# Fitting a nanobody to a loop-rich protein surface

A site made largely of loops poses a mixed chemical problem. Exposed backbone and charged groups lie beside prolines and other nonpolar side chains, and a binder must cover the greasy patches while compensating the polar groups for the water they lose. Here the site belongs to a putative restriction endonuclease domain-containing protein from Streptomycetaceae, and the binder is a 122-residue nanobody.

Target: MIREQIGPVMHKLDCRAGSGNLDLPGSSNWYVPDLAVVPRELAKGGGALLPDQTFLVVEVTSDSNGDTDRIVKRRRYAEYGAPLYLLVDRQQRACTLYSVPGSLGYTKVDGPHPFGTPLALPEPFDLELDTSEL

Starting nanobody: QVQLQESGGGLVQAGGSLRLSCAVSGSNLIINYADWYRQAPGKQRELVASLNRIGMTYYADSVKGRFTITRDNAKNTVYLQMNSLKPEDTAVYYCHAAIYNPLLGSPPQNYWGQGTQVTVSS

Predicted complex (target, then binder):
Amino acid sequence: MIREQIGPVMHKLDCRAGSGNLDLPGSSNWYVPDLAVVPRELAKGGGALLPDQTFLVVEVTSDSNGDTDRIVKRRRYAEYGAPLYLLVDRQQRACTLYSVPGSLGYTKVDGPHPFGTPLALPEPFDLELDTSEL
Amino acid sequence: QVQLQESGGGLVQAGGSLRLSCAVSGSNLIINYADWYRQAPGKQRELVASLNRIGMTYYADSVKGRFTITRDNAKNTVYLQMNSLKPEDTAVYYCHAAIYNPLLGSPPQNYWGQGTQVTVSS
Repeated sequence: MIREQIGPVMHKLDCRAGSGNLDLPGSSNWYVPDLAVVPRELAKGGGALLPDQTFLVVEVTSDSNGDTDRIVKRRRYAEYGAPLYLLVDRQQRACTLYSVPGSLGYTKVDGPHPFGTPLALPEPFDLELDTSEL
Repeated sequence: QVQLQESGGGLVQAGGSLRLSCAVSGSNLIINYADWYRQAPGKQRELVASLNRIGMTYYADSVKGRFTITRDNAKNTVYLQMNSLKPEDTAVYYCHAAIYNPLLGSPPQNYWGQGTQVTVSS
């Protein structure tokens, strides 16, 4: 599981992982990611956070909405400045890490990598994620 | 009206240092993230450094260890400290920021500065 693998780093960063709401100001929507890693101090406030206040956002595709995660959410997370977006595509059985948001979307892409290929998470995580049981 | 104003560019000898500043003017603004880009003659504009409001940074490999991006939230100013400058760092440097006004409830918008010339002589 992703949460278990990043647990030691989350302790060092004084952050927490959860599935709370991420606000998208100027849209009529908000997202509930499958996992968001946020600073613990910001999580204590009880209010919704914005995507740029996360260290990492993870979305896991489903049969019915895979293109939402692959395209729409990817562009929205970049628009709102989420630094790292990890897409776990269960239909294609691959992981992709999008990073470094810019005006036209994420500027860096690491993947897609088939499940079983380790995925490097950059600073502040600095670990290789085992993807064999996703 | 949101404006970005770069300063601090100029001529410097190789091995020297410069500090670029990007002052963001406007009221009721939150800088989601800010970047420095550069463009050398005949080349594409490239991302140099990025910083978001929780302190995550990115640096291009060509500048890692030599450049440091920071921000001063009280002054709404973003900085690029450039050390150990090389002739290949010569370029026009542009500030970019994704900024929103929380009172208006609109999505973040992208703003660019006019650019500042950095020239590194040998």

All structures and binding effects described here are computed, not measured. Residues are numbered sequentially along each chain, without an antibody numbering scheme. Each design is made from and compared with the baseline, the best sequence so far.

## Position 33 and the surrounding loops

Swap in Y33W and M56H, and the nanobody ends up a weaker predicted binder. Trp33 in CDR1 covers target Gly81 and Pro101, as tyrosine does. In CDR2, Met56 fills a hydrophobic patch formed by target Phe55, Pro83, Leu84 and Pro124, whereas the more polar histidine reaches only Pro83. That lost packing is a plausible cost, though the edits are not tested separately.

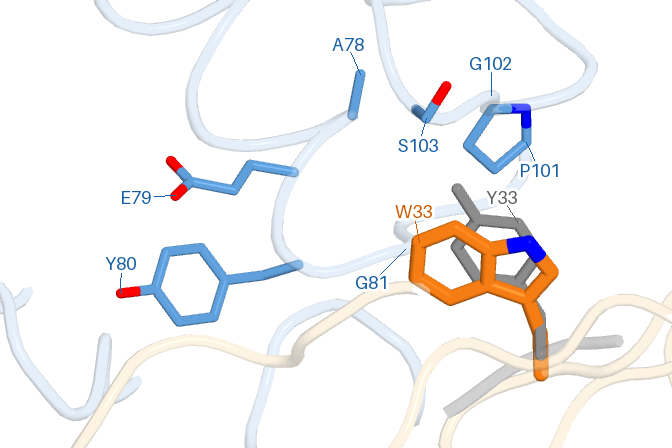
Y33W near target Gly81 and Pro101, with the old side chain gray, the new one orange and target residues blue. These views use one predicted model apiece and draw its polar contacts as dashes; a bond that most other predictions lack is treated as absent in the text.

Y33W and R53N, when placed in the baseline, shift predicted binding sharply for the worse. Trp33 adds a hydrogen bond to the backbone of target Pro101. However, binder Arg53 lies against target Asp52 and Gln53 and forms a salt bridge with the aspartate, while the short, neutral asparagine offers only a hydrogen bond to it.

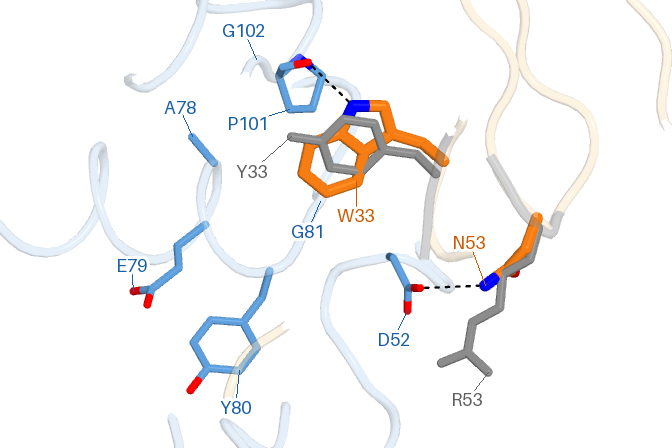
Y33W and R53N with target Asp52, Gly81 and Pro101.

By the model's reckoning, the Y33W and Y100V design is a weaker binder than the baseline. The indole now spreads onto target Glu79 and Tyr80, but in CDR3 valine gives up the contact that Tyr100 makes with target Pro25 and Leu50. The starting sequence remains the baseline.

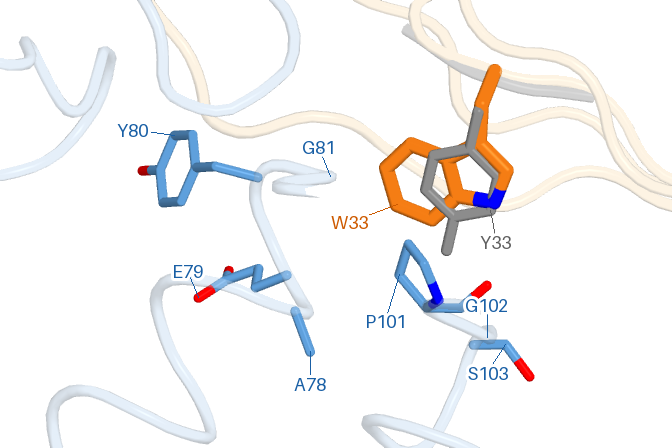
Y33W beside target Glu79, Tyr80, Gly81 and Pro101.

## Around target Asp52 and Pro25

The N32T and Y100R design is one to keep, as it is predicted to bind better. Where binder Asn32 simply rests against target Asp52, threonine adds a hydrogen bond to it and also meets target Tyr80. The neighboring binder Tyr33 gains contact with target Gly102. Arg100 only grazes target Pro25 and Leu50, though its charge may suit a site with several acidic residues. Either edit could carry the gain, and both enter the baseline.

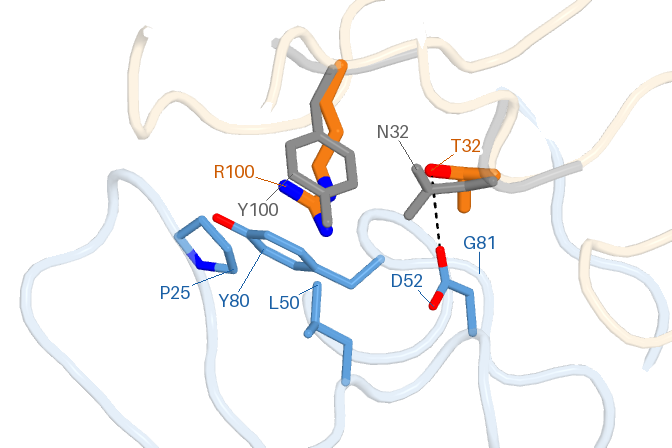
N32T and Y100R with target Pro25, Leu50, Asp52 and Tyr80.

Swap in R100V and P107E, and modelled binding ends up far weaker. Val100 merely brushes target Pro25. Glu107 keeps the proline's contact with target Gly26, loses that with Tyr80, and forms a salt bridge with target Arg76. It also lies near target Glu79, where repulsion may offset the new attraction. Binder Thr32 loses its hydrogen bond as well.

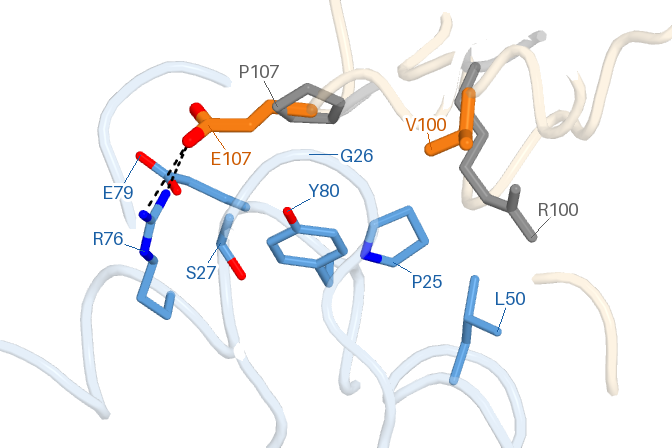
P107E and R100V with target Pro25, Gly26, Arg76 and Glu79.

T32N and I54V, placed in the baseline, shift computed binding unfavorably. Asn32 still hydrogen-bonds to target Asp52, but trades packing against target Tyr80 for a bond to its backbone. Val54, a carbon smaller than isoleucine, keeps target Pro39, Gln53 and Phe55 but no longer meets Thr54. Thinner packing at either position could account for the result.

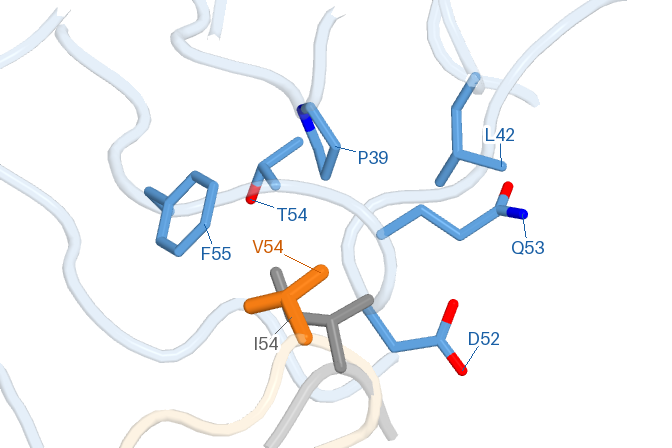
I54V among target Pro39, Gln53, Thr54 and Phe55.

## The CDR2 face and the tip of CDR3

By the model's reckoning, the M56F and G105F design binds more weakly than the baseline. Phe56 picks up target Glu123 but loses Phe55, suggesting that a rigid ring follows this patch less well than flexible methionine. Binder Gly105 makes a main-chain hydrogen bond with the backbone of target Gly26; Phe105 loses it and only skims target Pro25 and Gly26.

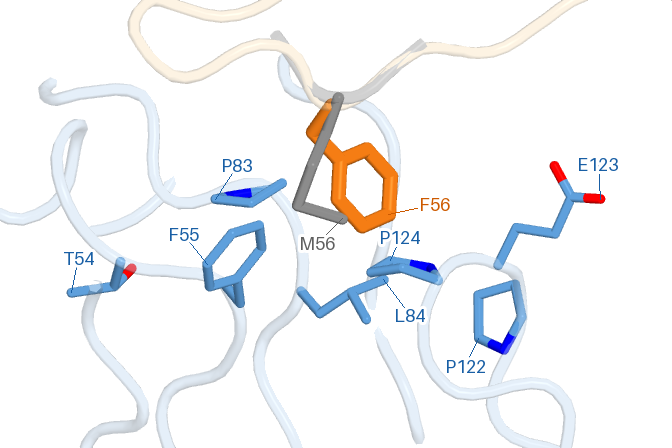
M56F with target Phe55, Pro83, Leu84, Glu123 and Pro124.

The R53N and P108I design is dropped, with far worse predicted binding. The edits remove the charge that pairs with target Asp52 and the proline that rests on target Tyr80. The model cannot place this nanobody reliably, so what the new side chains do is unknown.

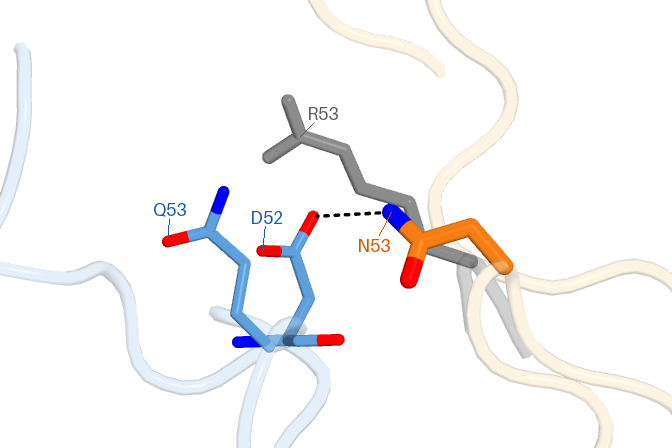
R53N with target Asp52 and Gln53.

Swap in R100N and G105I, and the nanobody is expected to bind more weakly. Asn100 has neither the charge of arginine nor any persistent contact with the target. Ile105, like phenylalanine, forfeits the backbone bond to target Gly26 and gains little packing in return.

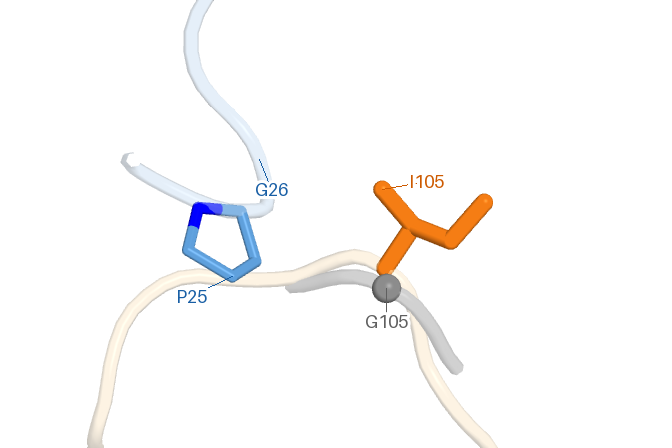
G105I beside target Pro25 and Gly26.

M56W and Y58I, placed in the baseline, cause a large unfavorable shift in predicted binding. Trp56 hydrogen-bonds to the backbone of target Glu123 but, like the other rings tried here, misses target Phe55. Binder Tyr58 lies against target Val100 and Lys108 and hydrogen-bonds to the lysine, whereas isoleucine retains only the valine contact. Binder Tyr33 also parts from target Gly102.

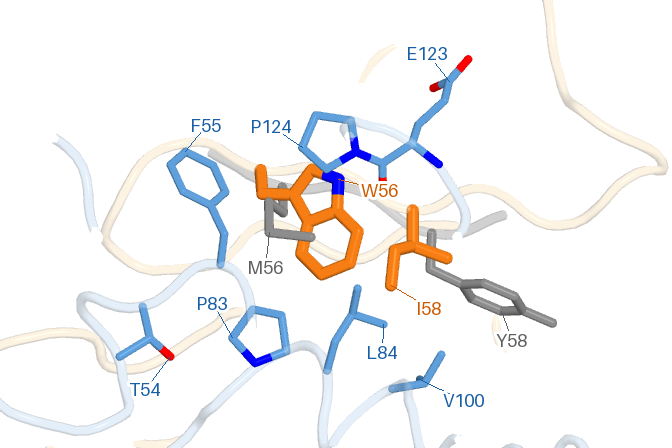
M56W and Y58I with target Phe55, Pro83, Val100 and Glu123.

## Along the target loop from Val100 to Ser103

By the model's reckoning, the I30P and Y33F design is a far weaker binder than the baseline. Phe33 preserves the packing against target Gly81, Pro101 and Gly102, but has no hydroxyl to bond with the Gly102 backbone. Pro30 loses only a glancing contact with target Asp52, although it may also constrain CDR1, so the loss cannot be assigned to the hydroxyl alone.

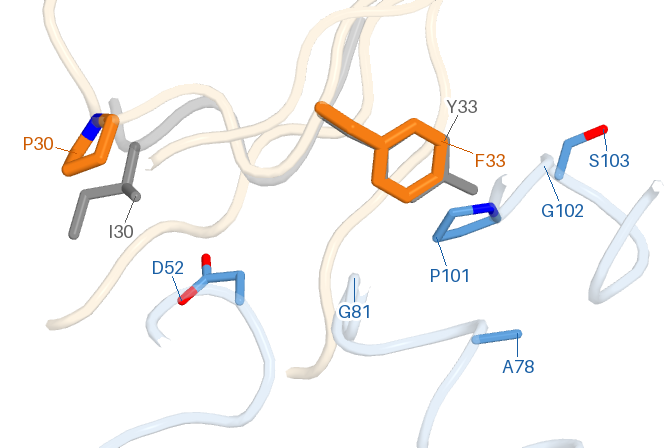
Y33F and I30P with target Asp52, Gly81, Pro101 and Gly102.

The Y33D and R53Q design is set aside, since its computed binding is far worse. No dependable arrangement of the complex emerges. Removing both the ring that covers target Pro101 and the charge that faces target Asp52 may leave too little to orient the nanobody.

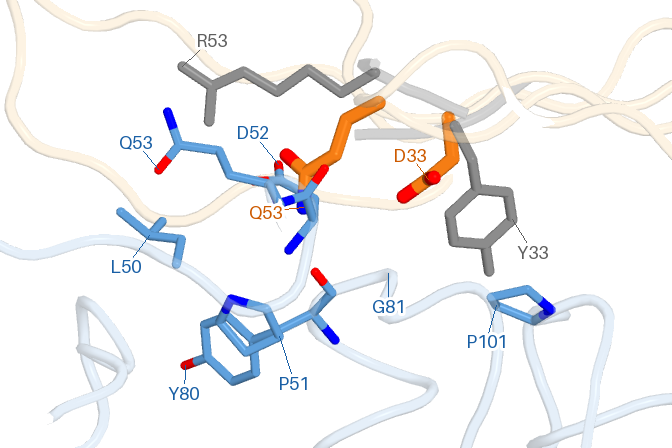
Y33D and R53Q laid onto the baseline's pose, with target Asp52, Gln53, Gly81 and Pro101.

Swap in H96Y and R100E, and predicted binding ends up much weaker, again without a trustworthy structure. In the baseline, binder His96 only brushes target Ser103 and binder Arg100 is just as lightly engaged, so the contacts do not explain so large a loss. Added bulk at 96 or reversed charge at 100 may be responsible.

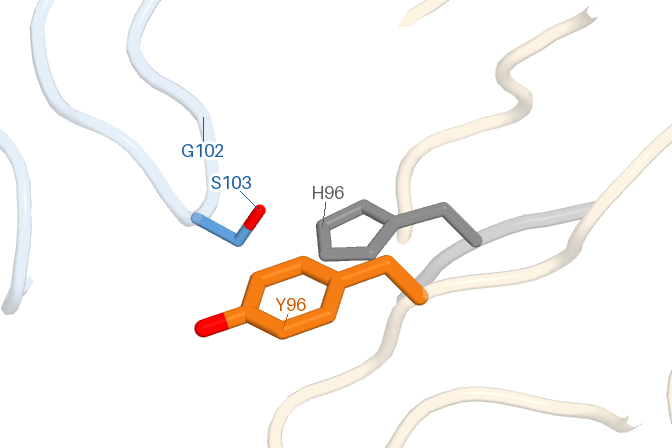
H96Y near target Gly102 and Ser103.

Y33P and Y58L, placed in the baseline, shift modelled binding steeply downward. Pro33 scarcely reaches target Gly81 and Pro101 and loses Gly102 altogether, while Leu58 keeps target Val100 but lets go of Lys108. Both positions surrender aromatic surface and a hydrogen bond, which these aliphatic residues apparently cannot replace.

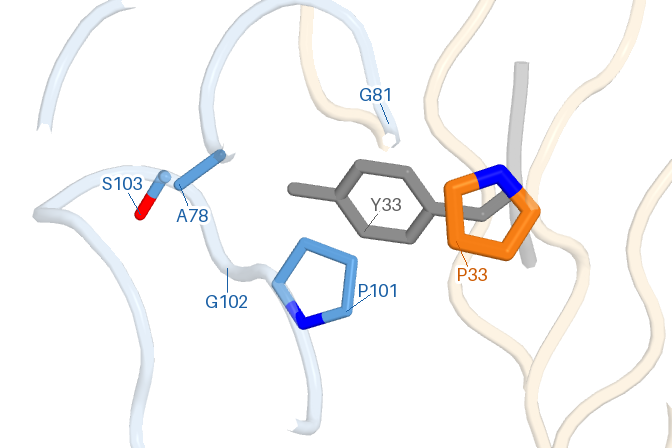
Y33P with target Gly81, Pro101 and Gly102.

## CDR3 and the target loop around Pro25

By the model's reckoning, the R100Y and N110D design binds less well than the baseline. Tyr100 restores packing against target Pro25 and Leu50, and Asp110 meets target Ser103 as asparagine does. Elsewhere, target Asp52 loses its hydrogen bond with binder Thr32 and its packing with binder Arg53. Both edits also make the nanobody more negative, which may be unfavorable here.

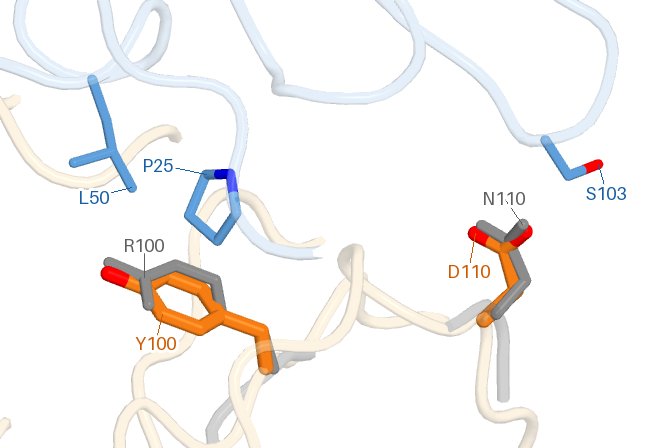
R100Y and N110D with target Pro25, Leu50 and Ser103.

The N52A and G105R design is kept, with better predicted binding. Binder Ala52 touches target Pro83, as the asparagine does. Arg105 preserves the backbone bond to target Gly26, lies along target Pro25 and forms a salt bridge with target Asp23. Position 105 can therefore accommodate a large side chain. The new contacts point to arginine as the likelier contributor, but the edits are not separated, and both enter the baseline.

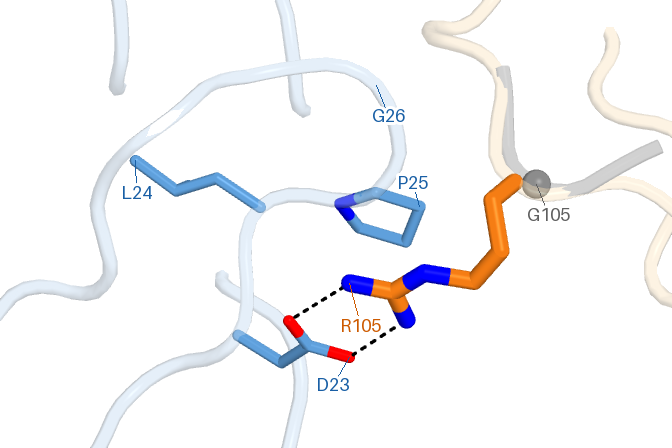
G105R with target Asp23, Pro25 and Gly26.

## The interface as a whole

The best design carries N32T, N52A, Y100R and G105R. Its interface is modelled with confidence, and it is predicted to bind far better than the starting nanobody.

Best design: QVQLQESGGGLVQAGGSLRLSCAVSGSNLIITYADWYRQAPGKQRELVASLARIGMTYYADSVKGRFTITRDNAKNTVYLQMNSLKPEDTAVYYCHAAIRNPLLRSPPQNYWGQGTQVTVSS

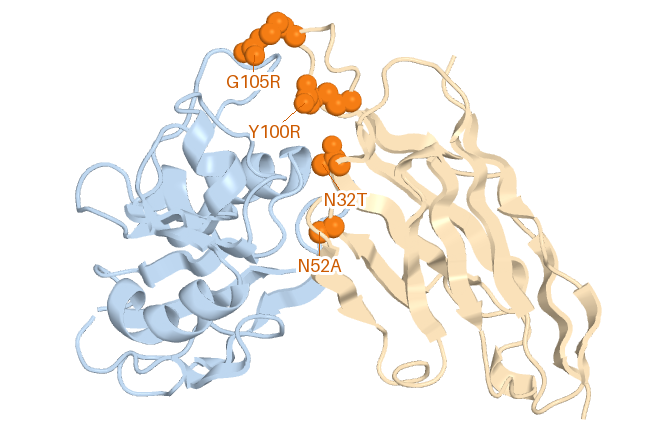
The final complex, with the target pale blue, the binder pale orange and the side chains from N32T, N52A, Y100R and G105R as orange spheres.

Because edits come in pairs, preferences at single positions are inferences. In CDR1, the predictions favor a small hydrogen-bonding residue, Thr32, beside target Asp52, and Tyr33, which supplies both a ring and a hydroxyl to target Pro101 and Gly102. In CDR2 they favor positive Arg53 opposite target Asp52, aliphatic Ile54 and flexible Met56 against the patch around target Phe55, and Tyr58 reaching target Lys108. In CDR3 they favor Arg100, which in the best design settles against target Pro25 and Leu50, and Arg105, which pairs with target Asp23 while retaining the backbone bond. Binder Pro107 and Pro108 cover target Tyr80.

The predictions argue against neutralizing binder position 53, replacing the tyrosines at 33 and 58, putting rings at 56 or bulky hydrophobic residues at 105, and adding acids to CDR3. A new hydrogen bond or salt bridge does not by itself ensure better predicted binding; the favored designs add theirs while leaving the existing polar contacts intact.